A lone tryptophan marked the binding site on the target, a bacterial HPt domain-containing protein. The rest of this mostly helical surface was a mixture of hydrophobic, polar and charged side chains. The binder was a 69-residue minibinder. All structures were computer models of the two proteins together, and all outcomes were predictions drawn from them rather than measurements.

Target sequence: MSNLAACDYSEAMQRVGGDFALLSQVLVIFLDEMPKMKVAIRKNAEEGNSRLLWNESHKMKGAAGHFGGAELVHILEQIEACAKKDDFPAVIGLLTSLTQAVERFKACVSQWQNTPGNTVIV

Starting binder sequence: SEEIAARFVEEVLADAAAKFSGGEVDFAELLRPVEEKLRERVPDPRARRRVRRQIRLIFRFLRDVYVRR

The starting design met the target mainly through its first and third helices. From helix 1, Val9 and Leu13 lay against target Leu22. From helix 3, Leu57, Ile58, Phe61, Val65 and Tyr66 rested along the site, and Gln54 hydrogen-bonded to the backbone of target Val16. Each mutant was made from the best design so far and compared with it.

## Mutant 1: L13F+F61H

Carrying L13F+F61H, the binder was predicted to be far weaker than the starting design. In the binder, Leu13 had touched target Leu22, Gln25 and Val26, while Phe61 had sat among target Val26, Ile29, Phe30, His66 and Phe67. The mutant could not be placed reliably on the target, so its new contacts were unknown. Phenylalanine may have crowded position 13, or the more polar histidine may have suited the greasy patch poorly. This pair could not separate the two effects, and both mutations were dropped.

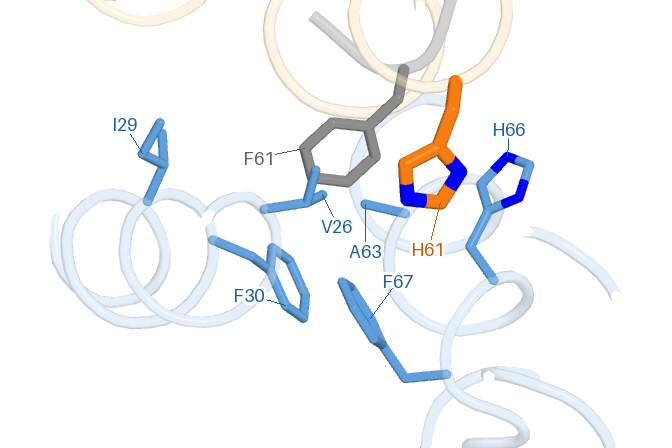
F61H with target Val26, Ile29, Phe30, Ala63, His66 and Phe67, showing the old side chain in gray, the new one in orange and the target's residues in blue. Dashes in these pictures mark polar contacts in a single prediction; some don't hold up in repeat predictions, and the text doesn't count them.

## Mutant 2: R60E

The R60E mutant's predicted affinity for the target increased. Arg60, in binder helix 3, had made no stable contact, and the glutamate only grazed target His66.

The larger changes lay elsewhere. Binder Gln54 gained a hydrogen bond to target Asp19 and contact with Leu22, and binder Tyr66 gained a hydrogen bond to target Glu33. Binder Glu10 no longer sat near the like charge of target Asp19, although binder Leu13 lost touch with target Leu22. The benefit may therefore have come from a small resettling of the interface. R60E was carried forward.

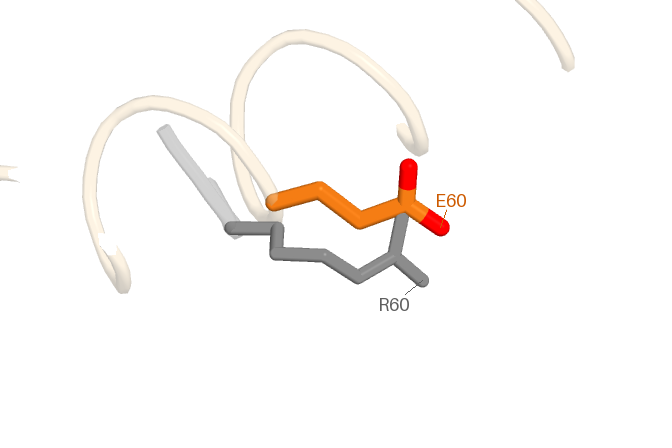
R60E, with no target residue close enough to be drawn.

## Mutant 3: F61N

Given F61N, the binder was expected to bind much worse. Phe61 had spread its ring across the target's hydrophobic patch around Val26, Ile29, Phe30 and Phe67. With asparagine, no dependable bound arrangement emerged. A small amide covers less surface and pays a price for leaving water, so the patch probably needed a large nonpolar partner. That reading also fitted the earlier histidine, and here the position had been changed alone. Phe61 stayed.

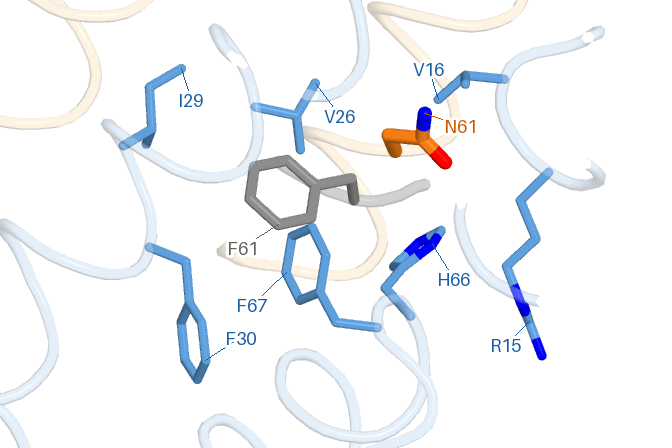
F61N with target Arg15, Val16, Val26, Ile29, Phe30, His66 and Phe67.

## Mutant 4: A6R

The computed affinity conferred by A6R exceeded that of the best design so far. Position 6 lay in binder helix 1, and neither alanine nor arginine held a lasting contact with the target. The contacts did not explain the gain, but A6R was kept.

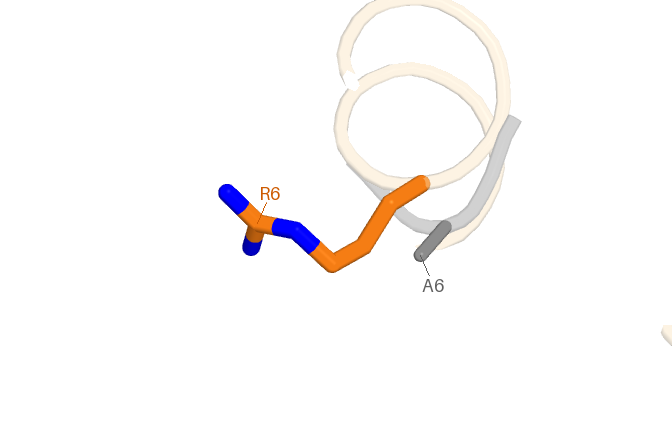
A6R, with no target residue near enough to appear.

## Mutant 5: L62F

For L62F, predicted binding moved sharply downward. Leu62, in binder helix 3, had only brushed target Ile29, whereas phenylalanine rested against it. Meanwhile, binder Leu13 regained target Leu22 but lost Val26. The bulkier ring may have disturbed how the binder's helices sat together on the target. An added hydrophobic contact was no guarantee of a better design, and Leu62 was retained.

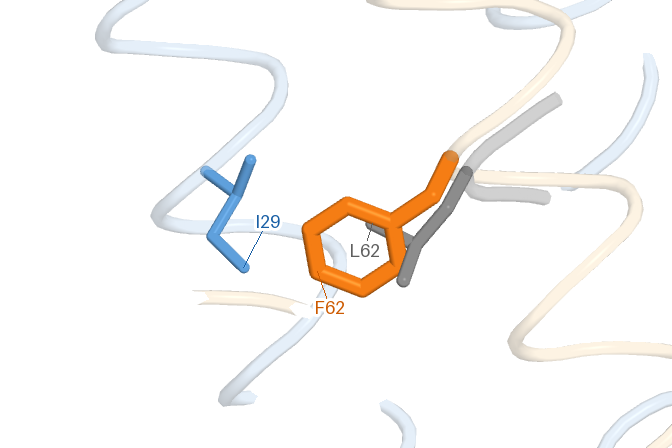
L62F with target Ile29.

## Mutant 6: Q54H

With Q54H, the binder was probably far weaker than the best design so far, according to the model. Gln54, in binder helix 3, had hydrogen-bonded to target Asp19 and lain against Leu22. The histidine mutant yielded no trustworthy complex. Histidine can also form hydrogen bonds, but its rigid ring presumably could not reproduce the reach and geometry of glutamine's flexible amide. The mutation was discarded.

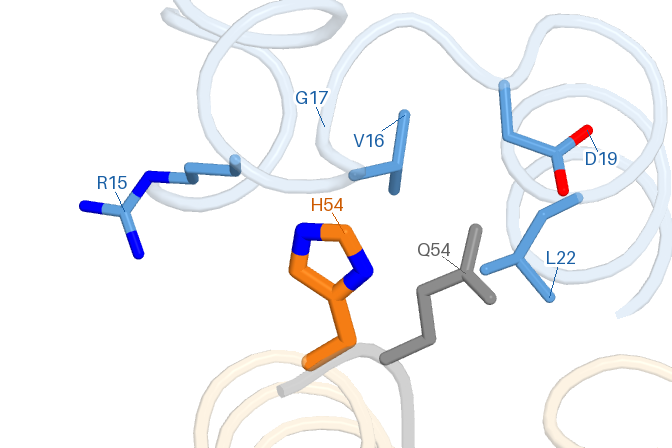
Q54H with target Arg15, Val16, Gly17, Asp19 and Leu22.

## Mutant 7: V67I

The V67I mutant's modelled affinity was essentially maintained. Val67, in the binder's C-terminal tail, had made only glancing contact with target Lys59, and isoleucine did the same. The extra carbon apparently found nothing useful to cover, so valine remained.

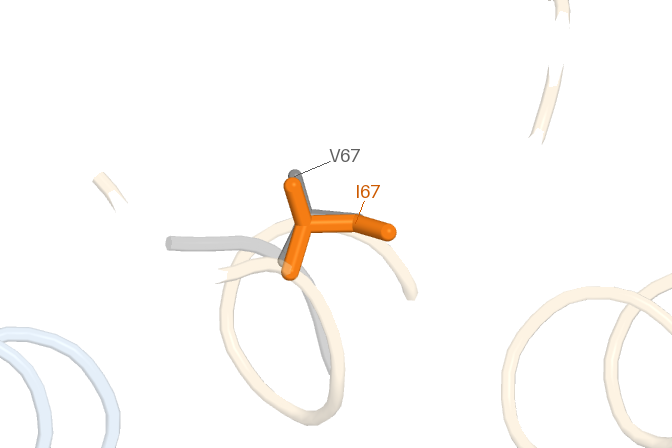
V67I, with no target residue within drawing range.

## Mutant 8: V65H+R69V

Once given V65H+R69V, the binder was predicted to bind far worse. Val65, in binder helix 3, had nestled against target Glu33 and Met37, and Arg69, in the tail, had lain on target His58. The mutant's position on the target was too uncertain to assign contacts. Histidine may have been too large or polar at 65, or valine too short at 69. Neither could be blamed alone, and neither was kept.

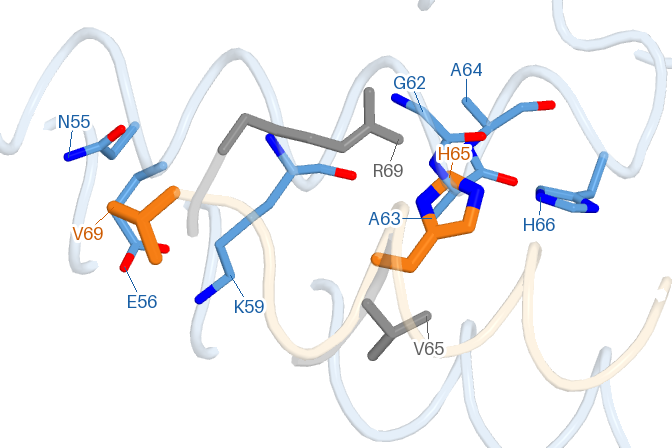
V65H+R69V laid onto the earlier design's pose, with target Asn55, Glu56, Lys59, Gly62, Ala63, Ala64 and His66.

## Mutant 9: R69H

The predicted affinity conferred by R69H roughly equalled that of the best design so far. Like the binder's arginine, histidine lay against target His58, and it added a backbone hydrogen bond with target Asn55. Both side chains offer a flat group for packing, which may have made them interchangeable here. The extra bond brought no clear benefit, and Arg69 stayed.

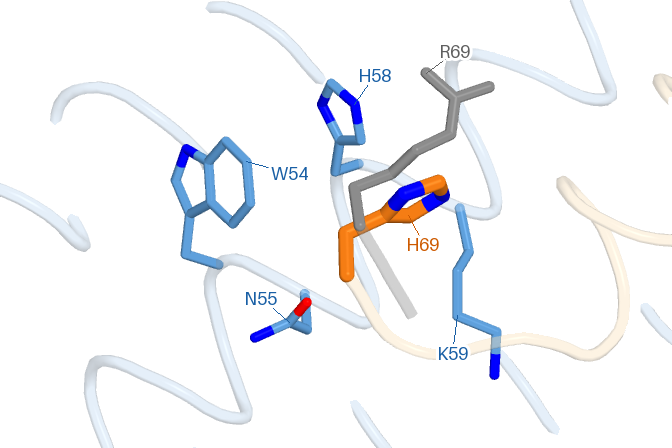
R69H with target Trp54, Asn55, His58 and Lys59.

## Mutant 10: R68D

For R68D, the direction of predicted binding was upward. Arg68, in the binder's tail, had leaned on target Asn55. Aspartate preserved that contact and formed a salt bridge with target Lys59, a residue whose positive charge had been close to Arg68 in the starting design. Aspartate also came near the like charge of target Glu56, but the attraction to lysine seemed to outweigh that cost. R68D joined the best design so far.

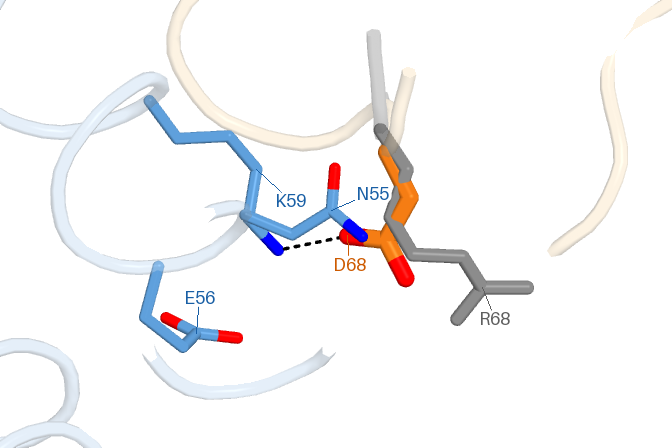
R68D with target Asn55, Glu56 and Lys59.

## Mutant 11: E3A+A17H

Carrying E3A+A17H, the binder was predicted to be stronger than the best design so far. Both positions lay in binder helix 1. Position 3 had no persistent target contact before or after. At 17, alanine had scarcely reached target Ile29, whereas the longer histidine settled against it. That packing offered a plausible explanation, but the removal of a negative charge at 3 could also have contributed. The mutations were carried forward together.

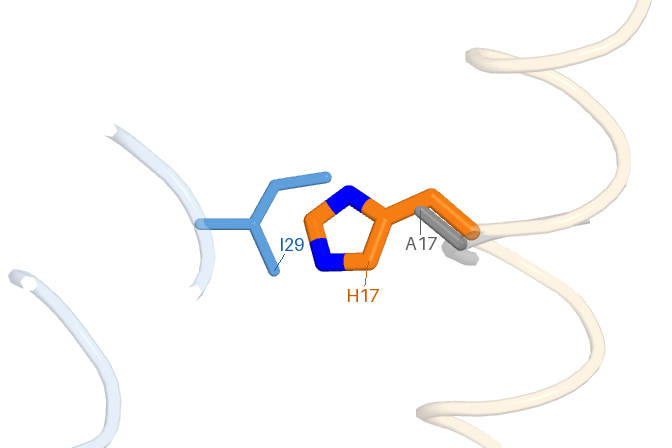
A17H with target Ile29.

## Mutant 12: L57A

The L57A mutant's computed affinity held about steady. Leu57, in binder helix 3, had covered target Arg15 and Val16, while alanine made only slight contact with Arg15. Losing this packing cost little, which suggested that it was peripheral to the interface. With no gain from the change, leucine was retained.

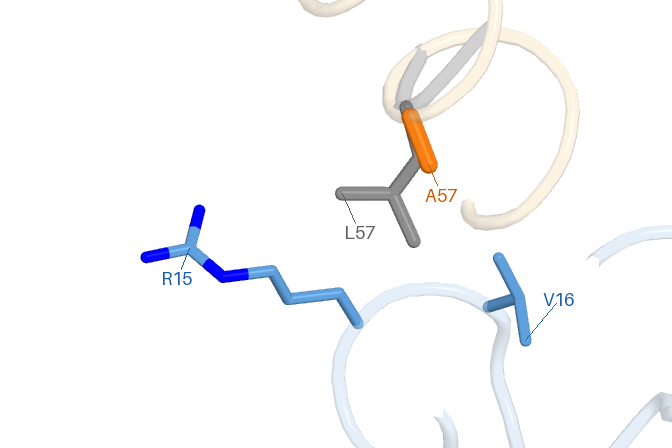
L57A with target Arg15 and Val16.

## Mutant 13: R69H

Given R69H on the updated background, the binder was expected to bind about as well as before. Binder Arg69 now lay against target Trp54 and His58, with a backbone hydrogen bond to Asn55. Histidine kept these contacts and added a backbone hydrogen bond with target Arg51, while binder Asp68 gained a hydrogen bond to target Asn55. Bonds at an exposed chain end compete with water, which may explain why they added so little. Arginine again remained.

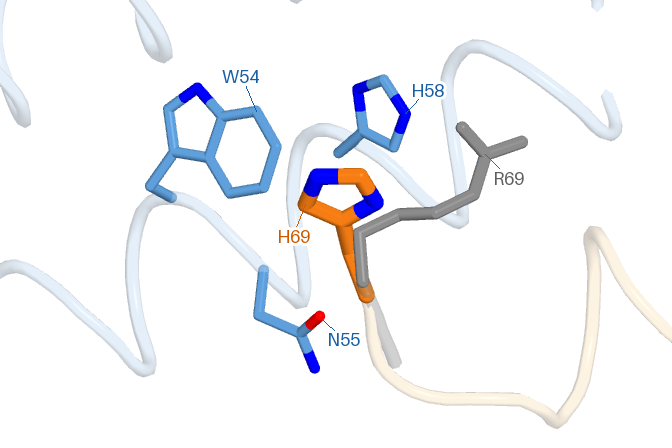
R69H with target Trp54, Asn55 and His58.

## Mutant 14: R53L

The modelled affinity conferred by R53L was on a par with that of the best design so far. Position 53, in binder helix 3, lay next to Gln54, yet neither arginine nor leucine engaged the target consistently. Neighbors in a helix point in different directions, so one can matter greatly and the next very little. R53L was not adopted.

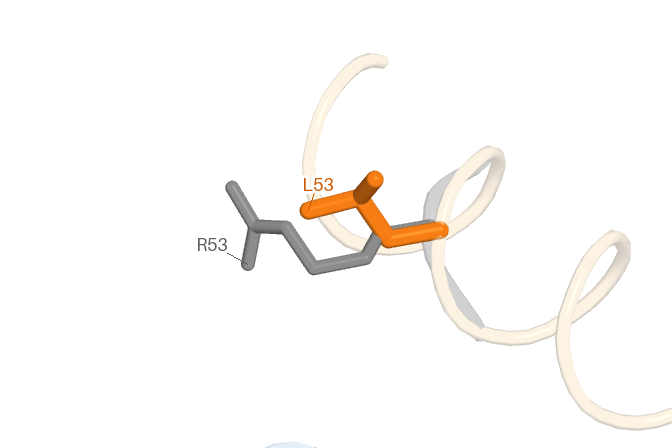
R53L, with no target residue close enough to be shown.

## Mutant 15: S21K

For S21K, predicted binding showed no clear movement either way. Ser21, in binder helix 1, had made no regular contact with the target. Lysine brought a positive charge near target Lys36, but two flexible side chains can probably ease such repulsion by moving apart. Serine stayed.

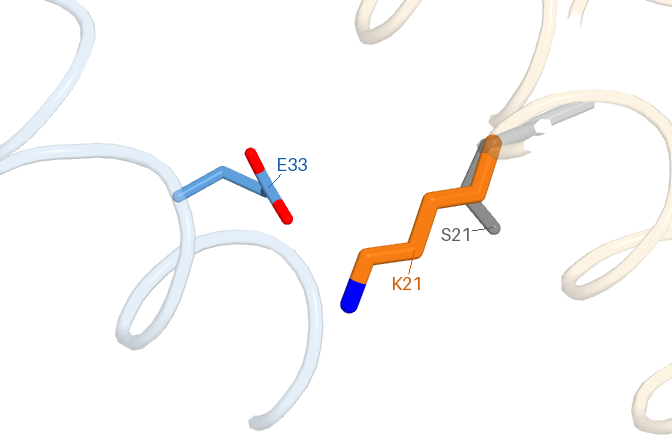
S21K with target Glu33.

## Mutant 16: G22A

With G22A, the binder was predicted to be about as strong as the best design so far. Neither residue at this position in binder helix 1 made sustained contact with the target. Alanine generally favors helices more than glycine does, but no advantage appeared. Far along the chain, binder Arg69 lost its contact with target His58 without evident cost. Glycine was kept.

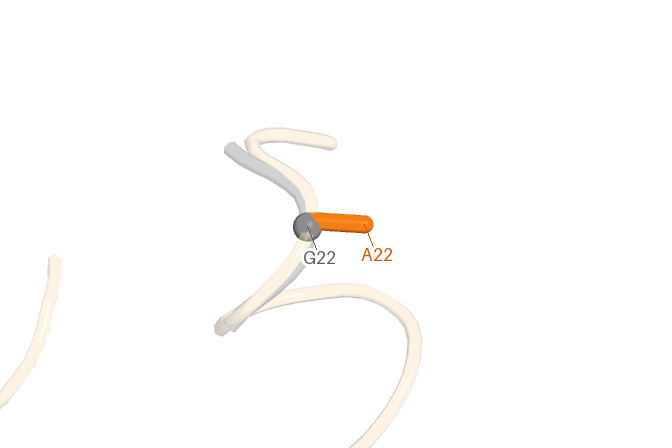
G22A, with no target residue near enough to be drawn.

## Mutant 17: K19R

The K19R mutant's predicted affinity was largely unchanged. The swap preserved a positive charge in binder helix 1, and neither side chain had a stable partner on the target. Lys19 was left in place.

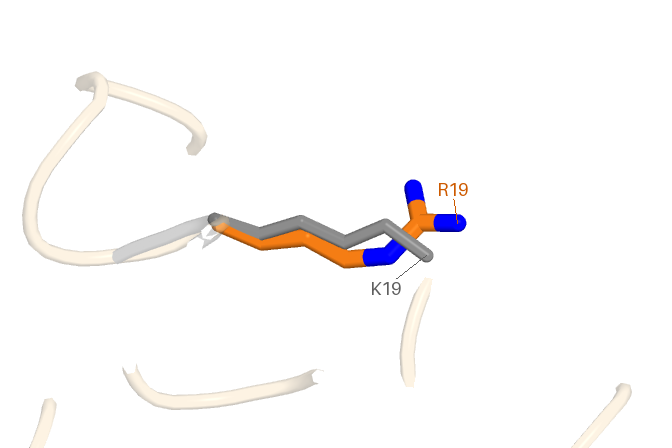
K19R, with no target residue close enough to appear.

## The overall best design

The best design was mutant 11, which carried E3A+A6R+A17H+R60E+R68D. It was predicted to bind far better than the starting design, and its interface was modelled with confidence.

Final binder sequence: SEAIARRFVEEVLADAHAKFSGGEVDFAELLRPVEEKLRERVPDPRARRRVRRQIRLIFEFLRDVYVDR

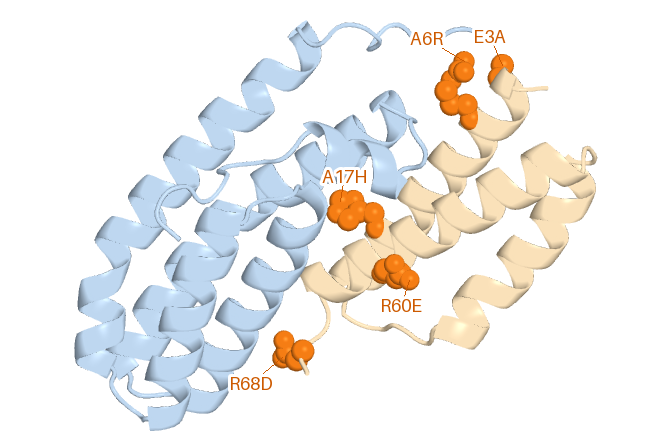
The whole final complex, with the target in pale blue, the binder in pale orange and the side chains that differ from the start as orange spheres.

## What the predictions favored

At the center, the predictions favored a large nonpolar ring at binder position 61, set among target Val26, Ile29, Phe30, His66 and Phe67. They also favored glutamine at 54, whose amide could reach target Asp19 and the Val16 backbone while the side chain lay on Leu22. An acid at 68 suited target Lys59. Glu60 and Arg6 helped with little or no direct contact, and His17, against target Ile29, was supported only together with Ala3.

Other binder residues completed the interface without being tested alone. Val9 and Ile58 covered target Leu22, Leu13 met target Gln25 and Val26, and Val65 met target Glu33 and Met37. Binder Glu10, Asp64 and Tyr66 hydrogen-bonded to target Gln25, His66 and Glu33, respectively. At the edges, binder position 57 tolerated alanine, and position 69, beside the target's Trp54, accepted arginine or histidine.

The predictions argued against a small polar residue at binder position 61, histidine at 54 and phenylalanine at 62, as well as the pairs L13F+F61H and V65H+R69V. Overall, they favored preserving the hydrophobic center and the glutamine's hydrogen bonds while matching charge at the rim.